The target is a DUF1428 domain-containing protein from Marinovum sp.

Target sequence: MYIEGLVIPVKKDRLEDYRIWAERLAQVFLDHGATRVVESVGHGLEQGKLTSFPRAVMLEDDEVAVFSWMEFPDKETRDTGMTAAFEDPRMGNTDDMPMDGKRIIFGGFETLVDRS

Starting nanobody, numbered sequentially along the chain: QVQLVESGGGSVQAGGSLRLSCAASGYTDSIFAVAWFRQAPGKGDERVAVILTGYRSTNYADSVKGRFTISQDNAKNTVYLQMNSLKPEDTALYYCASTDRNYFSTKYDNWGQGTQVTVSS

In silico complex, binder last:
């Protein structure tokens, strides 16, 4: 299992817009090889002195941090799926985005431990 | 901003090869994807290859699949298009474009001026 992980700063007053947007994009990634998509809103996140979720995305006072991930069977499926999703018309354009994407952090993770 | 400069175009006989370069300068840390486009006389633009630079994942138009290869050299901030088994229908102005680091954006924000490729019979 391979994980694409994200932390996304979202304006508090745009969170419902984000939810609607995220539901559309989740289906795009599922159609292109993702096996699961989860979107989670931060709750009680500490600011931290050195590092923290809020600091990682320069979170502003009027924002929440969204912790999101997509599961793929393997890295190769993630790589081809991301390229295919990038080109999918359902991704929309920048006018549809409920946030400025430039502060998003993201990356791929190999599963180290998987217990249930 | 990001500036893109293409090079490596020219004239070649059918069956030949060329390697195009797309050199990026400026705020290159902002680049998420780089693509090669071509415009043949009397036709619209065609995206022939794309690379998501952080992922190093690629995709190709059916018309060039198996013949063209897009690659990157991060140390030189350069993306290449290796074109093999060239055909007269590959004759076009080739230009590169990049997206800024905006994970969900599919809009190309930066465009090069292009380099001409001419393939003779």
């Amino acid at each position: 299992m391979y994980i694409e992980g994200l932390v996304i700063p979202v304006k508090k007053d745009r969170l419902e817009d984000y939810r609607i947007w995220a539901e559309r994009l989740a289906q795009v990634f599922l159609d292109h090889g993702a096996t699961r998509v989860v979107e989670s809103v931060g709750h009680g996140l500490e600011q931290g002195k050195l590092t923290s979720f809020p600091r990682a995305v320069m979170l502003e006072d009027d924002e929440v941090a969204v912790f999101s991930w997509m599961e793929f069977p393997d890295k190769e499926t993630r790589d081809t799926g991301m390229t295919a999703a990038f080109e999918d018309p359902r991704m929309g354009n920048t006018d549809d985005m409920p946030m400025d994407g430039k502060r998003i952090i993201f990356g791929g993770f190999e599963t180290l431990v998987d217990r249930s | 901003q990001v500036q893109l400069v293409e090079s490596g175009g020219g004239s070649v006989q059918a069956g030949g090869s060329l390697r195009l370069s797309c050199a990026a300068s400026g705020y290159t840390d902002s680049i998420f994807a780089v693509a090669w486009f071509r415009q043949a006389p009397g036709k619209g633009d065609e995206r022939v290859a794309v690379i998501l630079t952080g992922y190093r994942s690629t995709n190709y138009a059916d018309s060039v699949k198996g013949r063209f290869t897009i690659s990157q050299d991060n140390a030189k901030n350069t993306v290449y298009l290796q074109m093999n088994s060239l055909k007269p229908e590959d004759t076009a102005l080739y230009y590169c474009a990049s997206t800024d680091r905006n994970y969900f954006s599919t809009k190309y924000d930066n465009w090069g001026q292009g380099t001409q490729v001419t393939v003779s019979s």

Every structure and outcome here is computed by prediction, and no binding has been measured.

We begin with Tyr103→Ile in the binder's CDR3, which brings no predicted change from the starting design. The tyrosine hydrogen-bonds to target Glu4 and lies against Leu6, Met82, Ile104 and Phe106. Isoleucine gives up that bond and the Ile104 contact but keeps the rest, so hydrophobic contact may be enough here. We stay with the original as our working design.

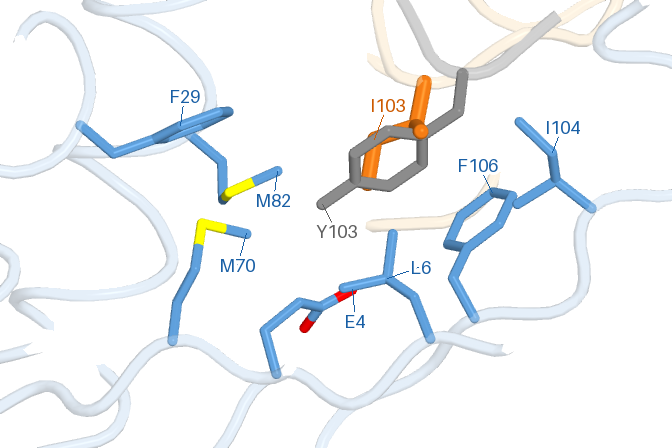
Tyr103→Ile near target Glu4, Leu6, Met82, Ile104 and Phe106, with the old side chain gray, the new one orange and target residues blue. In every panel, a dashed line is a polar contact in that particular model; the discussion ignores those that don't recur across predictions.

Within CDR2, Tyr55→Ile and Asn59→Tyr together decrease the predicted affinity. Tyr55 hydrogen-bonds to target Glu4 and rests on Arg78, Met82 and Phe106, while Asn59 hydrogen-bonds to Glu87. Isoleucine cannot make the first bond, and tyrosine may be too long for the second. But this variant has no reliable pose, and we cannot separate the two effects.

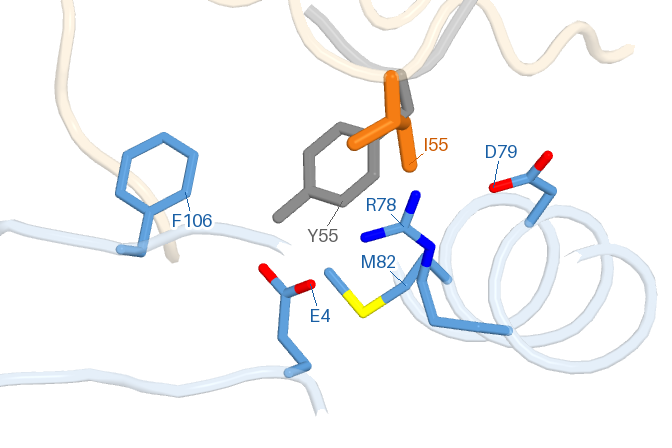
Tyr55→Ile near target Glu4, Arg78, Asp79, Met82 and Phe106.

Pairing Ser57→Tyr in CDR2 with Arg101→Gln in CDR3 is strongly affinity-reducing in the prediction. The small serine hydrogen-bonds to target Thr83 and the backbone of Asp79, where a ring might not fit. The arginine bonds to the backbone of target Ile104 and lies on Phe106, which the shorter glutamine might not reach. The variant cannot be placed with confidence, so either could be responsible.

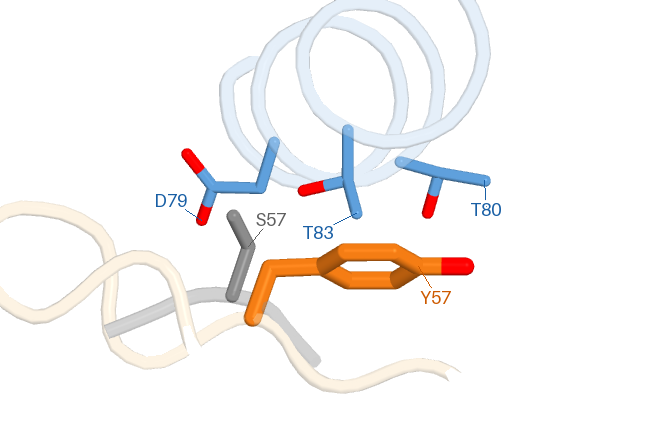
Ser57→Tyr near target Asp79, Thr80 and Thr83.

Now we change CDR1 by Ser30→Asp, and what follows is enhanced predicted binding. Neither residue keeps steady contact with the target. Elsewhere, binder Tyr103 gains packing against target Glu4 and binder Tyr55 loses it against Phe106, which hardly explains the gain. The negative charge may act indirectly, perhaps on the loop's shape. Asp30 joins the working design.

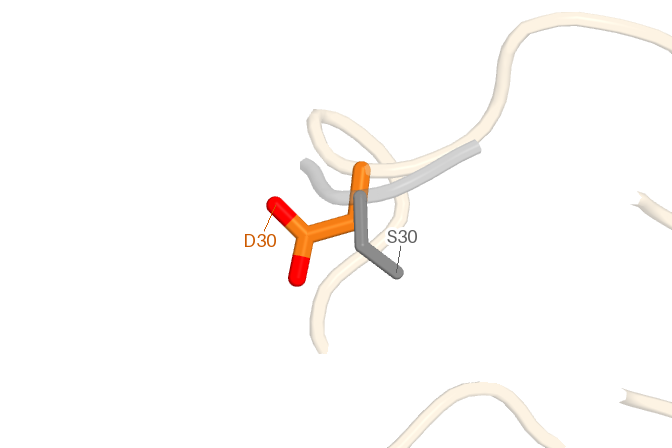
Ser30→Asp, with no target residue close enough to show.

With Gly54→Tyr in CDR2 and Tyr103→Ile in CDR3, the binder is expected to bind more strongly than the working design. Glycine makes no steady contact, whereas Tyr54 lays a ring against Phe106 and Gly107 on a target strand. Ile103 keeps target Met82, Ile104 and Phe106 but lets go of Glu4 and Leu6. Since Tyr103→Ile was neutral alone, the new ring is the likelier source of the gain, although that earlier comparison lacked Asp30. We carry both substitutions forward.

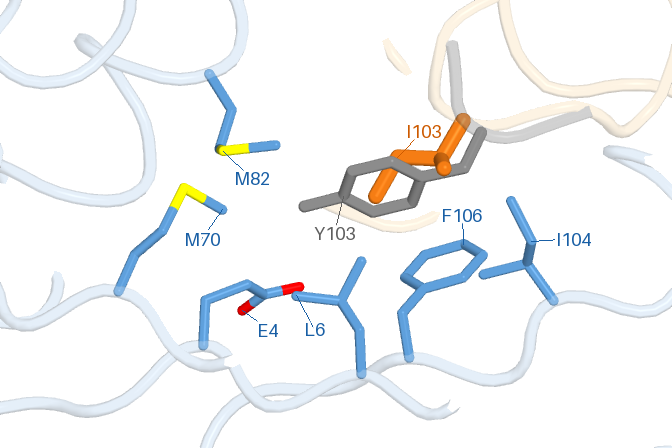
Tyr103→Ile near target Glu4, Leu6, Met82, Ile104 and Phe106.

Next come Arg101→Val and Ile103→Leu in CDR3, a predicted regression from the working design. Valine cannot reproduce the arginine's hydrogen bond to the backbone of target Ile104, and it only grazes Gly101, Lys102 and Phe106. Leucine holds on to target Met82 and Phe106 but also loses Ile104. The pair seems to loosen the loop's hold on this stretch, though we cannot apportion the loss.

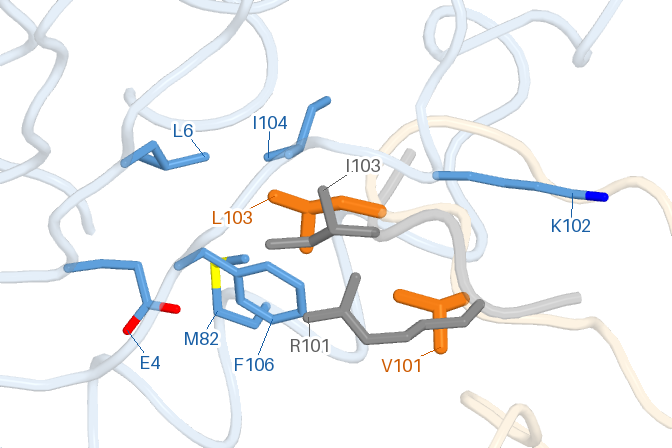
Arg101→Val and Ile103→Leu near target Glu4, Leu6, Met82, Lys102, Ile104 and Phe106.

Introducing Asn59→Lys and Ile103→Arg decreases the modelled affinity. Lys59 touches target Thr83 and Glu87, but the asparagine's hydrogen bond is gone and no salt bridge replaces it. Arg103 leaves the hydrophobic patch of target Met82, Ile104 and Phe106 to hydrogen-bond with Thr94, and its binder neighbor Phe104 loses target Leu6 and Trp21. A charge plausibly suits that patch poorly, though the lysine may contribute too.

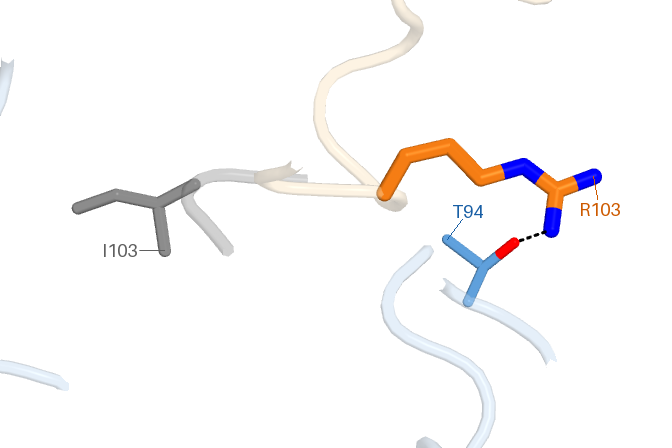
Ile103→Arg near target Thr94, with the old binder superimposed on the new pose.

Asn102→Asp, also in CDR3, is predicted to be affinity-reducing. Both side chains sit against target Met97 and Gly101, so the contacts do not account for the difference. The two are nearly the same shape, and one possibility is that a negative charge is costly to shield from water beside a methionine.

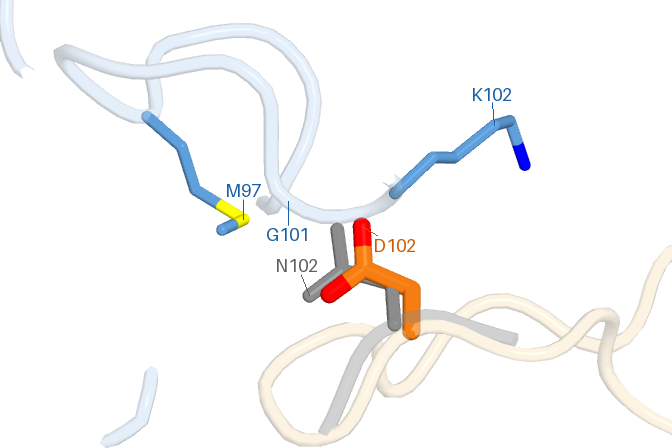
Asn102→Asp near target Met97, Gly101 and Lys102.

When we make Ser57→Asn and Phe104→Ile, predicted binding is severely impaired. Binder Phe104, in CDR3, occupies a hydrophobic pocket lined by target Leu6, Trp21, Leu25, Phe29, Met91, Met97 and Ile104. Isoleucine may be too short to fill it, and asparagine may disturb the serine's bonds to target Asp79 and Thr83. With two substitutions and no trustworthy pose, both explanations remain open.

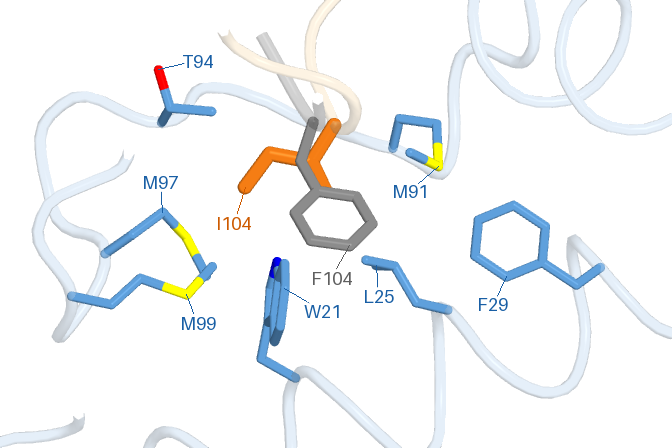
Phe104→Ile near target Trp21, Leu25, Phe29, Met91, Thr94, Met97 and Met99.

With Tyr54→Phe, the binder is expected to bind about as strongly as the working design. Removing the hydroxyl costs the contact with target Gly107, but the ring stays on Phe106. That suggests the ring supplies most of this position's value in the present design. We keep the tyrosine.

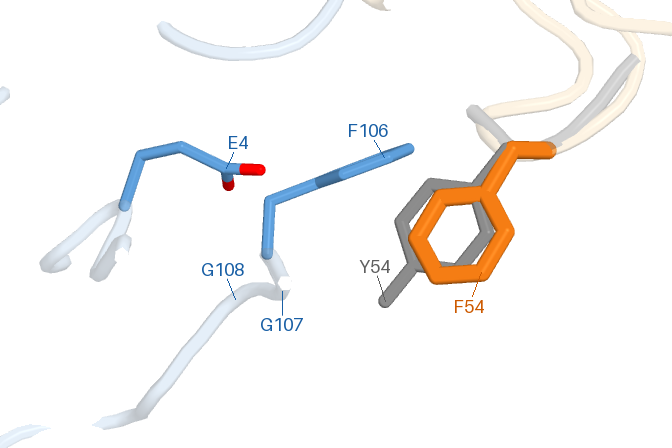
Tyr54→Phe near target Glu4, Phe106, Gly107 and Gly108.

Back in CDR1, Asp30→Arg is a step down from the working design in the prediction. Again neither residue holds a steady contact, although binder Asn59 loses its hydrogen bond to target Glu87 and some packing shifts. Aspartate fares better than both serine and arginine, which suggests a preference for negative charge, but no direct contact tells us why.

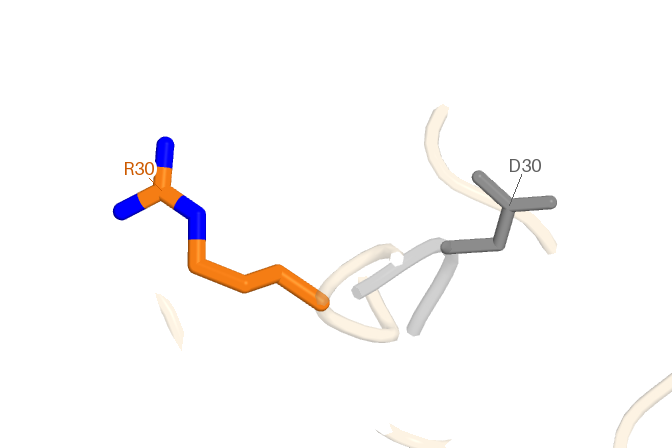
Asp30→Arg, with the old binder superimposed on the new pose and no target residue close enough to show.

Within CDR3, Phe104→Gly and Thr106→Ile sharply decrease the predicted affinity. Glycine has no side chain to put in the pocket and merely brushes target Trp21, Met91 and Gly92. Ile106 rests on target Phe86 but lacks the threonine's hydrogen bond to the Gly92 backbone. Binder Ile103 also slips off target Met82. The vacated pocket is a likely cause, though the threonine's loss may add to it.

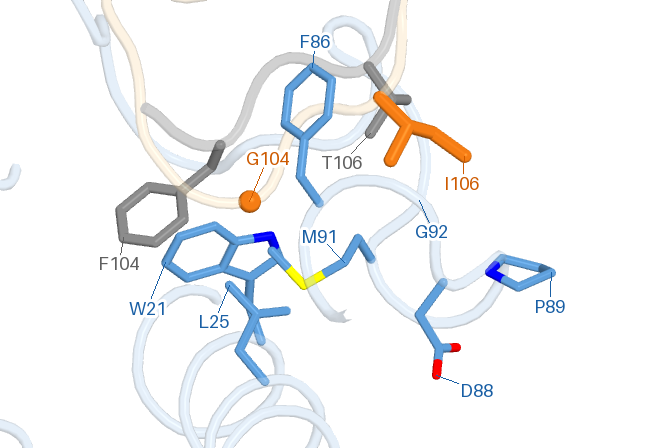
Phe104→Gly and Thr106→Ile near target Trp21, Leu25, Phe86, Met91 and Gly92.

Phe104→Asn on its own is affinity-reducing in the model. The asparagine hydrogen-bonds to the backbone of target Gly92 but makes none of the ring's pocket contacts. Binder Tyr54 gains a bond to the target's Gly108 backbone, and binder Lys107 a salt bridge with Asp95, yet these do not make up the loss. This isolates position 104, and together with the isoleucine and glycine variants it suggests that the pocket needs a large hydrophobic side chain.

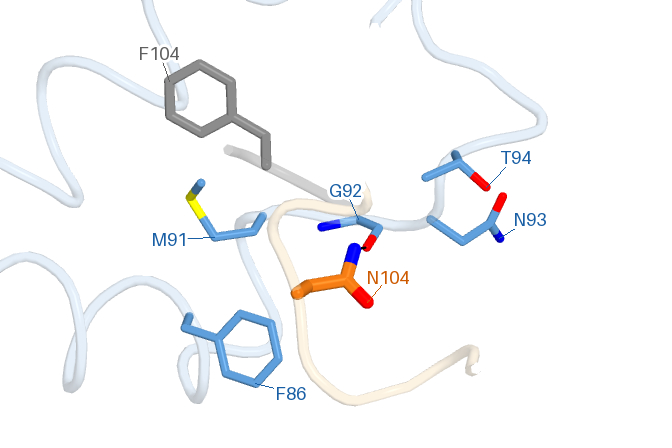
Phe104→Asn near target Phe86, Met91, Gly92 and Thr94, with the old binder superimposed on the new pose.

We change CDR2 by Leu52→Phe, and predicted binding is impaired. Leucine fits against Met82, Thr83 and Phe86 on a target helix. Phenylalanine keeps the latter two but loses Met82, while binder Ala33 and Thr99 both lose contact with Phe86. The larger ring probably crowds its neighbors in a space that leucine already fills.

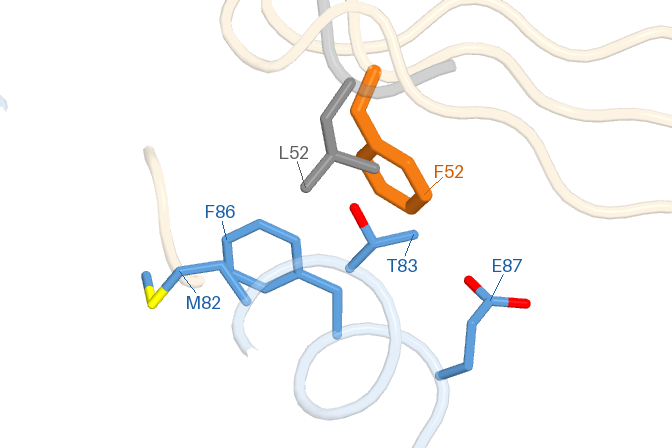
Leu52→Phe near target Met82, Thr83, Phe86 and Glu87.

With Lys107→Leu in CDR3, the binder is expected to bind more weakly than the working design. The lysine makes only glancing contact with target Thr94 and Asp95, and leucine just skims Thr94. A positive charge can attract an aspartate without close packing, so losing that attraction may explain the decline.

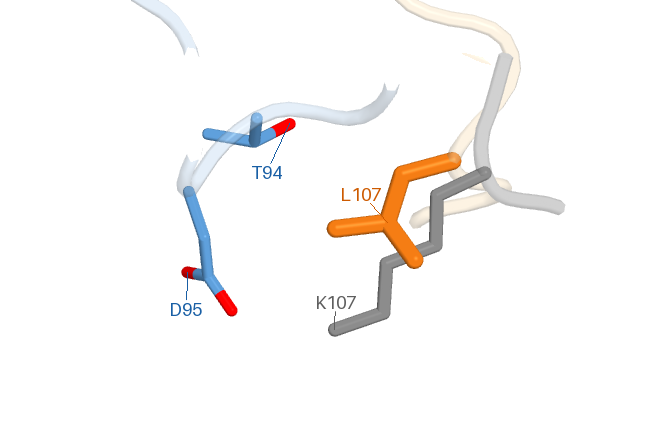
Lys107→Leu near target Thr94 and Asp95.

Thr99→Ile in CDR3 gives a large predicted improvement on the working design. Both residues touch target Phe86, but isoleucine keeps the branched shape while replacing the hydroxyl with a larger nonpolar group, probably a better match for the ring. The surroundings also rearrange. Binder Phe32 and Ala33 leave Phe86, while binder Tyr54 takes over the hydrogen bond to target Glu4 from Tyr55 and gains one to the Gly108 backbone. Some of the benefit may therefore be indirect. We keep Ile99.

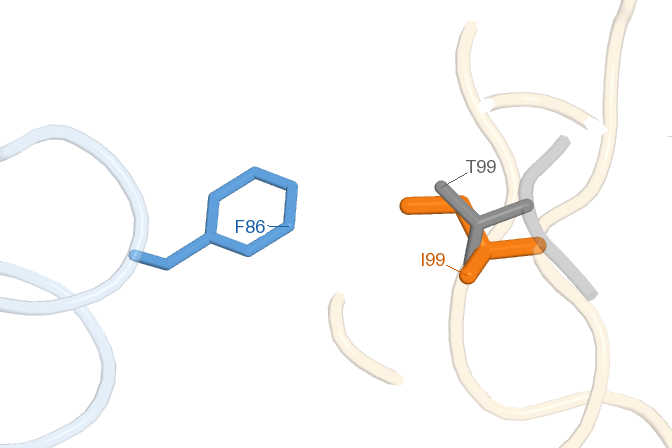
Thr99→Ile beside target Phe86.

That gives us the best design overall, carrying Ser30→Asp, Gly54→Tyr, Thr99→Ile and Tyr103→Ile. It is predicted to bind far better than the starting nanobody, with a confidently modelled interface.

Final sequence: QVQLVESGGGSVQAGGSLRLSCAASGYTDDIFAVAWFRQAPGKGDERVAVILTYYRSTNYADSVKGRFTISQDNAKNTVYLQMNSLKPEDTALYYCASIDRNIFSTKYDNWGQGTQVTVSS

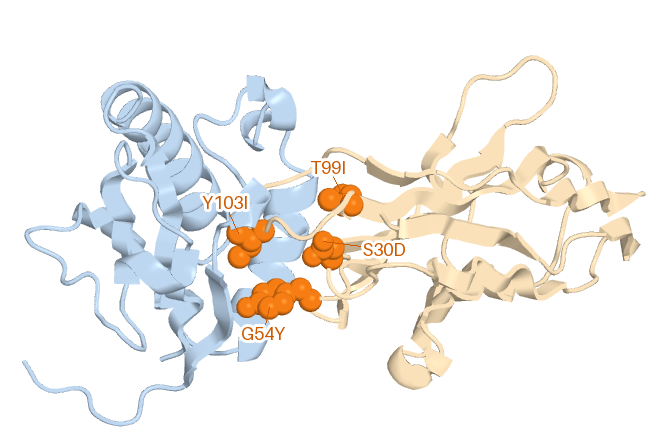
The final complex, with the target pale blue, the binder pale orange and the side chains that differ from the start as orange spheres.

So what does this target want? The predictions favor a hydrophobic core, with binder Phe104 filling the pocket around target Trp21, Leu25 and Phe29. Against target Phe86, they favor isoleucine at binder position 99 and leucine at 52. Around target Phe106, they favor an aromatic ring at binder position 54 and either isoleucine or tyrosine at 103.

Around that core, they favor a neutral Asn102 in the binder, a positive Lys107 near target Asp95 and, for reasons the contacts leave unclear, Asp30. Binder Tyr55, Ser57, Asn59, Arg101 and Thr106 also look worth keeping, though each was replaced only as part of a pair. The predictions argue against a small or polar residue at binder position 104, extra bulk at 52, a negative charge at 102, removing the charge at 107, arginine at 30 and, less certainly, a positive charge at 103.